The target is adenosylcobinamide kinase from Bacillaceae.

Target sequence: MIWFISGGARSGKSTYAENKAAELYEEAERKNGAVNLIYAATARASDEEMAERIRRHRAGRPEIWQTIEVPWDLRQVSEAGGKGDVLLVDCLTVWLNNMLFYRKETRTSKLTDIIGGLIQAAKEKEQQLLFVSNDVNEDLPSSDRMIADYTYKLEAVHRFIVSQADRAVQVNAGLPLDWKGEAG

Starting minibinder sequence: DEETIEILLDIQNLLILVSDSPNYEEESPLTEEDRAFIEEAERKYANAPPSPESDQIRLILYLIRQFL

Co-folded model of the target and the binder:
């Protein structure tokens, strides 16, 4: 089963996705026995101090989580898992940045081929796959060519995943709060 | 140059930090030093001559703002 989970800044989308993945894992473990719960981090901090800061700002994950780092070829996420495993990819926003700047892959079709390969492999292994990504605001200036190109490609990746997903969830805390810099 | 690369790595780490933070009742993951660093980088690179590195820094700073 394929999930797409998105939200804006500070929406709680990662917490929602982690809770959902844990729920799916518990159901799968009851039905099929020993399965794995895999957190696929799309980024690696540049040093251990920053890595620790990042971990501290997330609620500590129970020891049932296995964390892997997959900054480029997301197909490796399914390869790391076995039949019936639950896989959480967090997040596509950082992954796309990695692909454009460290891998120099600028072709949208190649980006979606990687995603499609992961989805297909997950379906073949009966794995549950959850993607986390950000909603990108359209009201910001797009005069910067690189920003406009990034936004276009992220939206293309989102549309592709939603077309393949069984579930698409937009997380909103239910608070119609303006951003703090709004009215000042 | 090495300063630009260091700034790039530092703001990349800050992007990861803000992108993965819960939003509702937790305090911002950014310290006052982090905020000052972001603001200084924004000023420094707002009008910097175009280059692969300066363009990438501006993109990452833009992305950080989408999470704040």
């Amino acid at each position: 089963m394929i999930w797409f989970i998105s939200g804006g800044a500070r929406s709680g989308k990662s917490t929602y996705a982690e809770n959902k993945a844990a729920e799916l894992y518990e159901e799968a473990e009851r039905k099929n026995g020993a399965v794995n719960l895999i957190y696929a981090a799309t980024a690696r901090a540049s040093d251990e101090e920053m890595a620790e800061r990042i971990r501290r700002h997330r609620a500590g994950r129970p020891e049932i989580w296995q964390t892997i780092e997959v900054p480029w070829d997301l197909r490796q996420v399914s390869e790391a898992g076995g039949k019936g495993d639950v896989l959480l990819v967090d997040c596509l926003t950082v992954w796309l940045n990695n692909m454009l700047f460290y891998r120099k892959e600028t072709r949208t079709s190649k980006l979606t081929d990687i995603i499609g390969g992961l989805i297909q492999a997950a379906k073949e292994k009966e794995q549950q796959l959850l993607f986390v990504s950000n909603d990108v605001n359209e009201d910001l200036p797009s005069s910067d060519r690189m920003i406009a190109d990034y936004t276009y490609k992220l939206e293309a990746v989102h549309r592709f995943i939603v077309s393949q997903a069984d579930r698409a969830v937009q997380v909103n805390a239910g608070l119609p709060l303006d951003w703090k810099g709004e009215a000042g | 140059d090495e300063e630009t690369i260091e700034i790039l790595l530092d703001i990349q780490n800050l992007l990861i930090l803000v992108s993965d933070s819960p939003n509702y009742e937790e305090e911002s993951p950014l310290t006052e030093e982090d905020r000052a660093f972001i603001e200084e980088a924004e000023r420094k690179y707002a009008n910097a001559p175009p280059s692969p590195e300066s363009d990438q820094i501006r993109l990452i700073l833009y992305l950080i703002r989408q999470f704040l």

All structures and binding effects described here are predicted by calculation, and none has been measured.

The first step changes binder aspartate 34 to glutamate and tyrosine 62 to tryptophan, and the variant ranks better than the start. Glu34, in helix 2, keeps the salt bridge to target Arg53. In helix 3, Tyr62 rests on target Ile147, whereas Trp62 also reaches Val136 and Tyr150. Wider hydrophobic coverage is the likely benefit, although the replacements are not tested separately. Both enter the parent sequence, the best design so far, on which the next step builds.

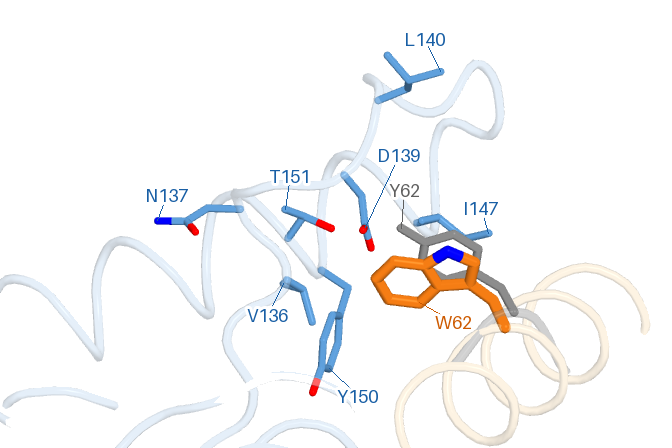
Tyrosine 62 to tryptophan near target Val136, Ile147 and Tyr150, with the old side chain gray, the new one orange and target residues blue. Throughout, dashed lines are the polar contacts of just the one model drawn; only those that persist from model to model count as bonds in the text.

Changing leucine 63 to aspartate and phenylalanine 67 to lysine in helix 3 is disfavored by the calculation. Both new residues hydrogen-bond to target Thr93, but position 63 gives up its packing against target Asn97 and Tyr150, and position 67 loses Cys91. The new bonds probably do not repay the cost of putting charges where nonpolar side chains fit.

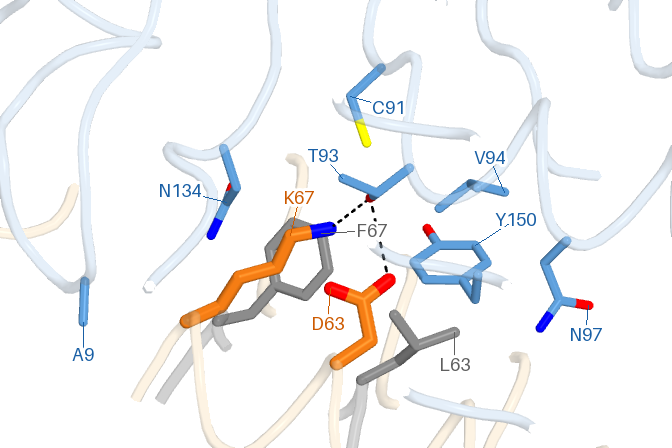
Leucine 63 to aspartate and phenylalanine 67 to lysine, with target Cys91, Thr93, Asn134 and Tyr150.

With serine 19 to isoleucine and asparagine 23 to phenylalanine, the ranking is about the same. Ile19, in helix 1, gains contact with target Cys91 and Thr93, while the loop residue Phe23 stays on target Arg10 and exchanges Gly12 for Ser11. Losses elsewhere, including the contact of binder Trp62 with target Tyr150, may offset the gains. The parent sequence is retained.

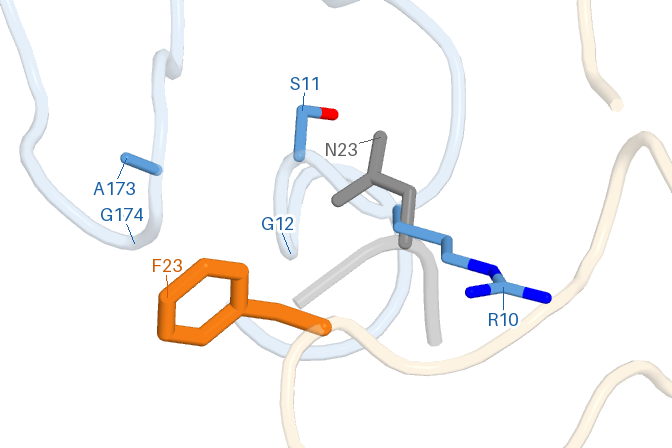
Asparagine 23 to phenylalanine beside target Arg10, Ser11 and Gly12, with the old binder superposed on the new pose.

Tyrosine 24 to proline, in the same loop, ranks level with the parent sequence and is not kept. Tyr24 has no stable partner, while Pro24 lies against target Arg10 and Gly12 and forms a backbone hydrogen bond to Arg10. The contacts do not explain why this brings no advantage.

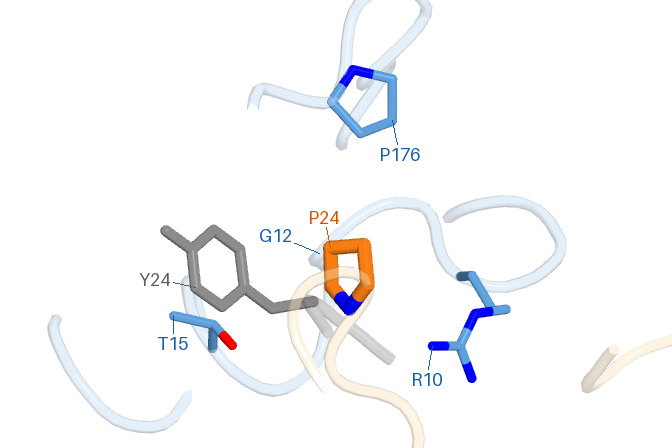
Tyrosine 24 to proline, with target Arg10 and Gly12.

Replacement of glutamine 56 with phenylalanine in helix 3 is favored by the calculation. Gln56 leans on target Phe101, and Phe56 adds Leu100 and Met146 to that contact. An aromatic ring plausibly suits this nonpolar patch better than an amide does. Phe56 joins the parent sequence.

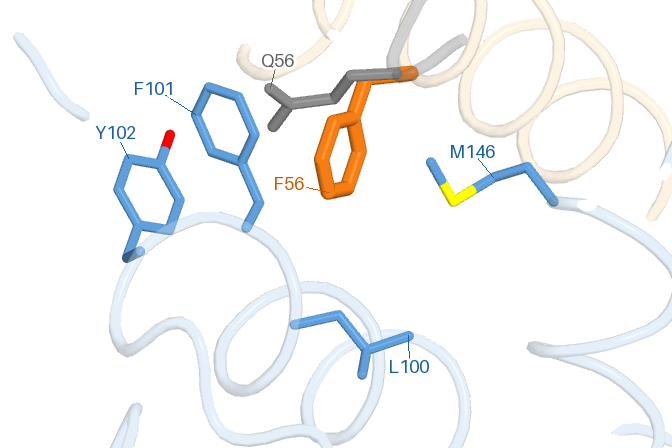
Glutamine 56 to phenylalanine among target Leu100, Phe101 and Met146.

One helical turn along, leucine 59 to isoleucine ranks far worse. Both isomers contact target Met146, Ile147 and Tyr150, although binder Phe56 now loses Met146. So small a change in contacts hardly accounts for the size of the penalty. Branching at the beta carbon may fit the site or the helix poorly.

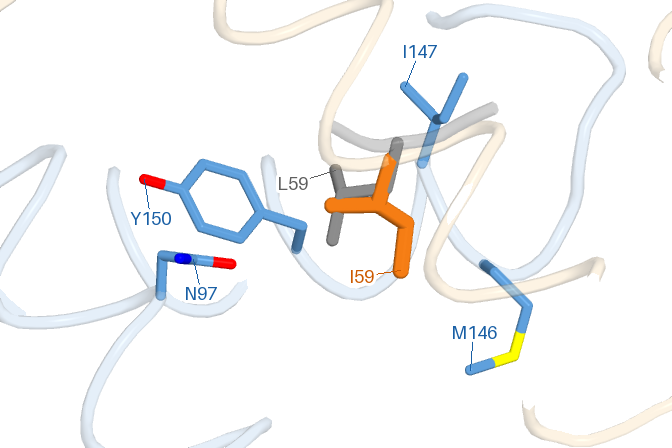
Leucine 59 to isoleucine, facing target Met146, Ile147 and Tyr150.

Tryptophan 62 to threonine is strongly disfavored. The calculation finds no reliable placement for this variant, so its contacts cannot be described. Threonine is presumably too small to span target Val136, Ile147 and Tyr150 as the indole does.

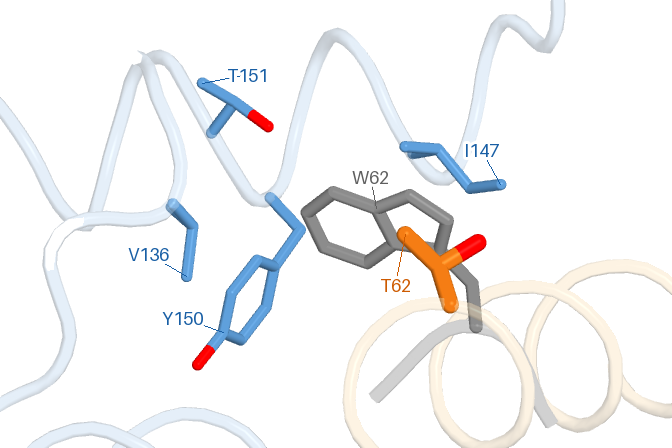
Tryptophan 62 to threonine near target Val136, Ile147 and Tyr150, with the variant superposed on the earlier design's pose.

The next step combines isoleucine 16 to alanine, proline 52 to glutamate and isoleucine 60 to asparagine, and it ranks better. In helix 1, Ala16 only grazes target Ala43 and Ile54, against which Ile16 packs. In helix 3, the previously unengaged position 52 forms a salt bridge to target Lys104, and Asn60 turns a marginal contact with target Asn97 into a hydrogen bond. Binder Gln12 meanwhile moves its hydrogen bond from target Asn97 to Tyr102. The new polar pairs may drive the gain, but no replacement can be credited alone. All three pass into the parent sequence.

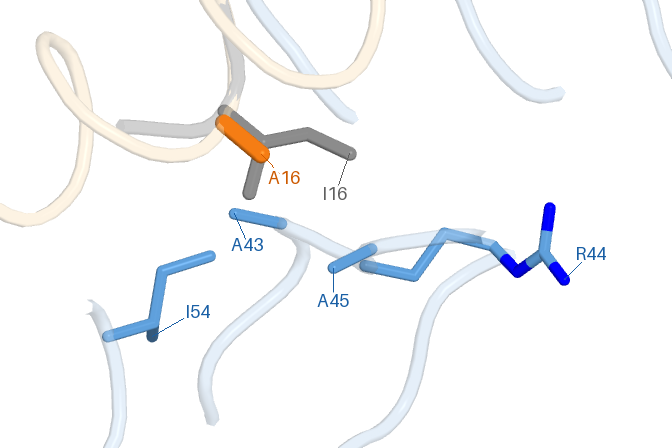
Isoleucine 16 to alanine, with target Ala43, Arg44 and Ile54.

Three loop replacements, tyrosine 24 to proline, glutamate 27 to proline and leucine 68 to glutamine, leave the ranking essentially unchanged. Pro24 again settles against target Arg10 and Gly12, while Pro27 and Gln68 only brush that target loop. Extra contact here appears to be worth little, and none of the three is kept.

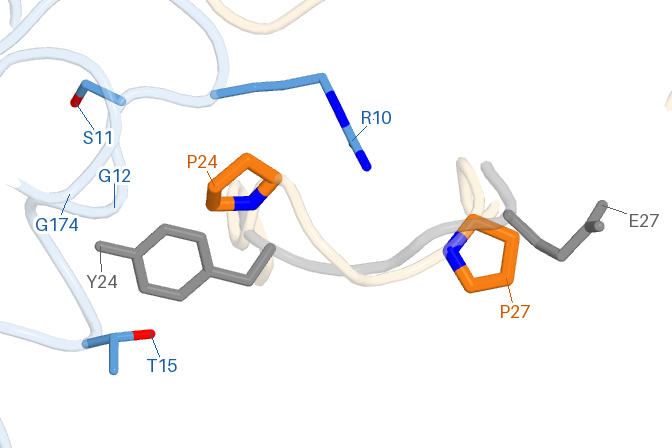
Tyrosine 24 to proline and glutamate 27 to proline, alongside target Arg10, Ser11 and Gly12.

Pairing leucine 17 to methionine in helix 1 with aspartate 55 to glutamine in helix 3 is roughly neutral. Met17 meets target Met50 and Arg53 as leucine does, and Gln55 preserves the contact with target Met146. The unchanged partners are consistent with the outcome, and the parent sequence stands.

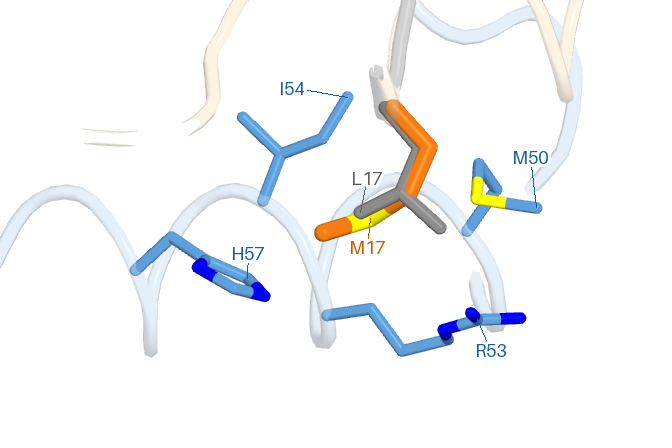
Leucine 17 to methionine near target Met50 and Arg53.

For glutamate 25 to glycine with leucine 68 to glutamine, the calculation shows no clear preference. Position 25 loses a faint contact with target Arg10, and position 68 stays at the fringe of target Ala9 and Arg10. Neither loop side chain seems to contribute much, and neither replacement is adopted.

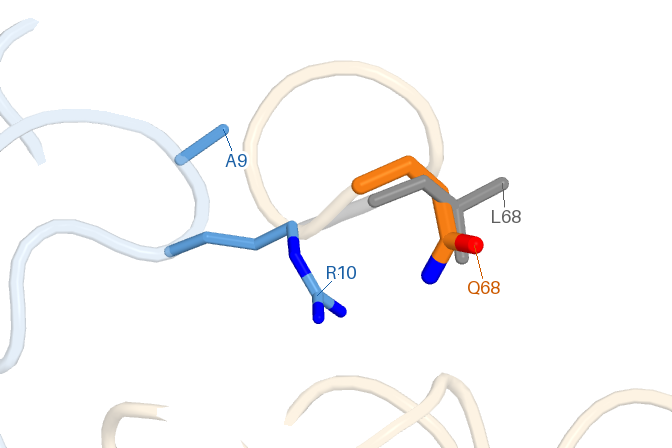
Leucine 68 to glutamine, with target Ala9 and Arg10.

Leucine 9 to lysine in helix 1, again with leucine 68 to glutamine, ranks about equal to the parent sequence, which is retained. Either residue at position 9 only skims target Ser46. Gln68 makes a backbone hydrogen bond to target Arg10, while binder Gln12 loses its packing against target Tyr102. These changes may be minor or may cancel.

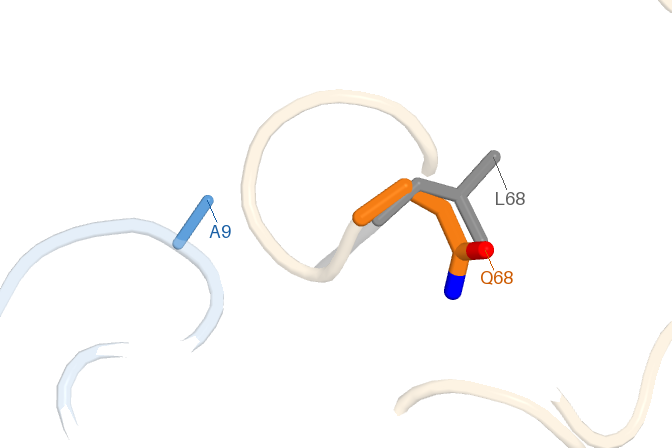
Leucine 68 to glutamine beside target Ala9.

A variant carrying asparagine 23 to glutamate, leucine 59 to valine and leucine 68 to valine ranks far worse. Positions 23 and 68 have little target contact before or after. Val59 keeps target Met146, Ile147 and Tyr150 and adds Phe101, but the binder shifts, and its Leu8 and Gln12 come away from Phe101. The earlier isoleucine result makes beta branching at position 59 the likeliest cause, though this step does not isolate it.

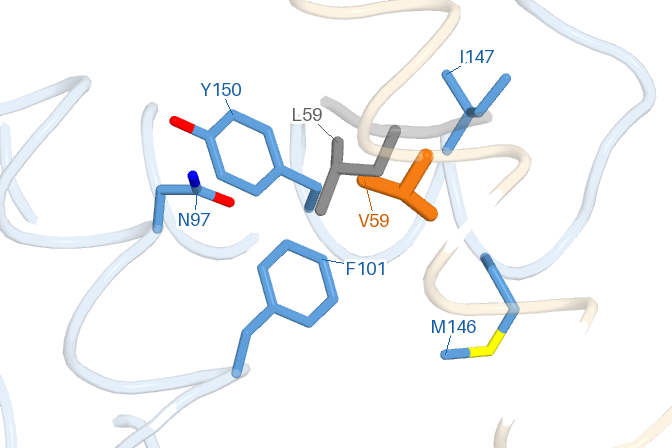
Leucine 59 to valine among target Phe101, Met146, Ile147 and Tyr150.

On its own, phenylalanine 67 to asparagine ranks worse. The ring nestles against target Cys91, Thr93, Val94 and Asn134, whereas Asn67 makes only glancing contact with Ala9, Arg10 and Asn134. Together with the lysine variant, this suggests that the site prefers a large nonpolar group.

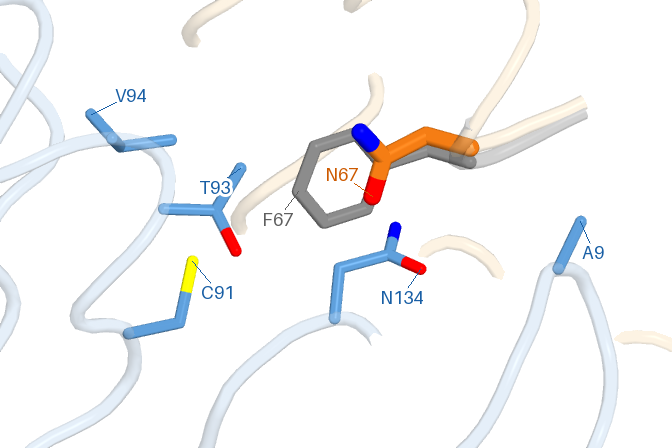
Phenylalanine 67 to asparagine, with target Cys91, Thr93, Val94 and Asn134.

Combining proline 22 to glutamine, tyrosine 24 to proline and leucine 68 to glutamine makes no appreciable difference. Gln22 just reaches target Ser14, Pro24 repeats its contacts with target Arg10 and Gly12, and Gln68 remains peripheral. These loop positions again appear tolerant, and the parent sequence is unchanged.

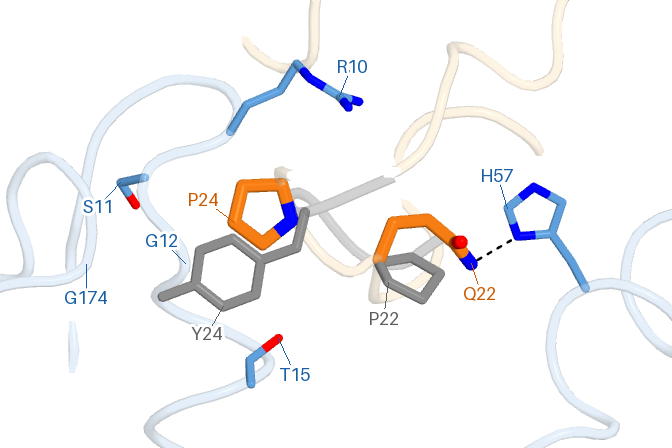
Proline 22 to glutamine and tyrosine 24 to proline near target Arg10, Gly12 and His57.

A step comprising alanine 16 to isoleucine, phenylalanine 56 to methionine and asparagine 60 to isoleucine is disfavored by the calculation. Ile16 packs against target Ala43, Arg44 and Ile54, but Met56 loses target Leu100, and the Ile60 side chain cannot hydrogen-bond to target Asn97. Binder Gln12 returns from target Tyr102 to Asn97. The losses in helix 3 may outweigh the restored packing, although the three effects cannot be separated.

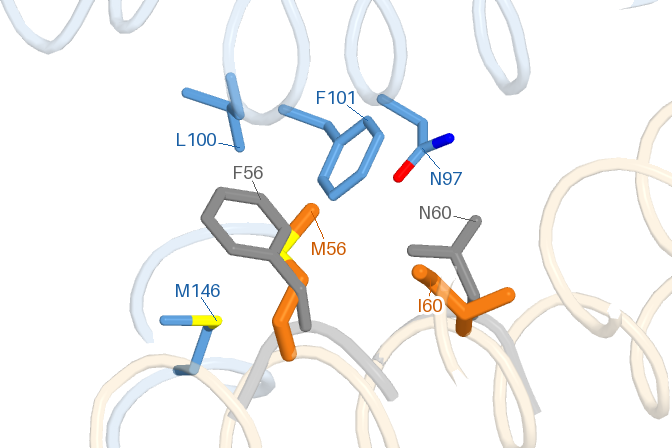
Phenylalanine 56 to methionine and asparagine 60 to isoleucine, with target Asn97, Leu100, Phe101 and Met146.

The best design overall carries Ala16, Glu34, Glu52, Phe56, Asn60 and Trp62. It ranks far better than the start, and its interface is predicted with confidence.

Final sequence: DEETIEILLDIQNLLALVSDSPNYEEESPLTEEERAFIEEAERKYANAPPSEESDFIRLNLWLIRQFL

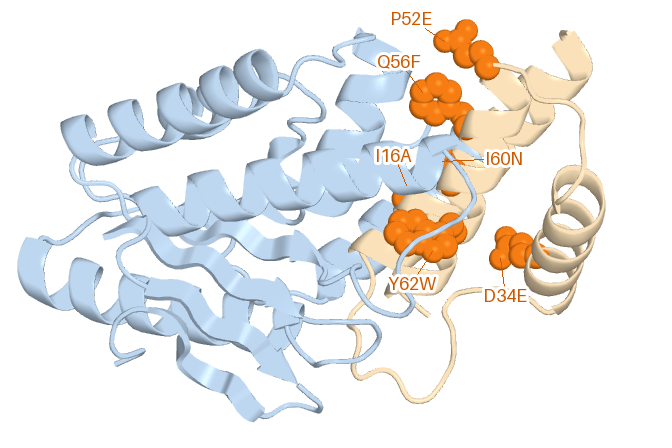
The final complex, with the target pale blue, the binder pale orange and side chains that differ from the start as orange spheres.

For this target, the predictions favor a binder whose helix 3 presents large, well-fitted hydrophobic side chains. Aromatic rings suit position 56 against target Leu100, Phe101 and Met146, position 62 against Val136, Ile147 and Tyr150, and position 67 against Cys91, Thr93, Val94 and Asn134. Leucine is preferred at position 59, and probably also suits position 63 beside target Tyr150.

Polar pairs surround this core in the favored model. Binder Asp20, Glu34, Glu52 and Arg58 form salt bridges with target Arg58, Arg53, Lys104 and Asp144, respectively, while binder Gln12, Asn13 and Asn60 hydrogen-bond to target Tyr102, Ser46 and Asn97. Their individual worth is not isolated, and in their company alanine suffices at position 16.

The predictions argue against beta-branched residues at position 59, a small residue at 62, and polar or charged residues at 67, with a charge at 63 also suspect. They show little return from adding loop contacts around target Arg10.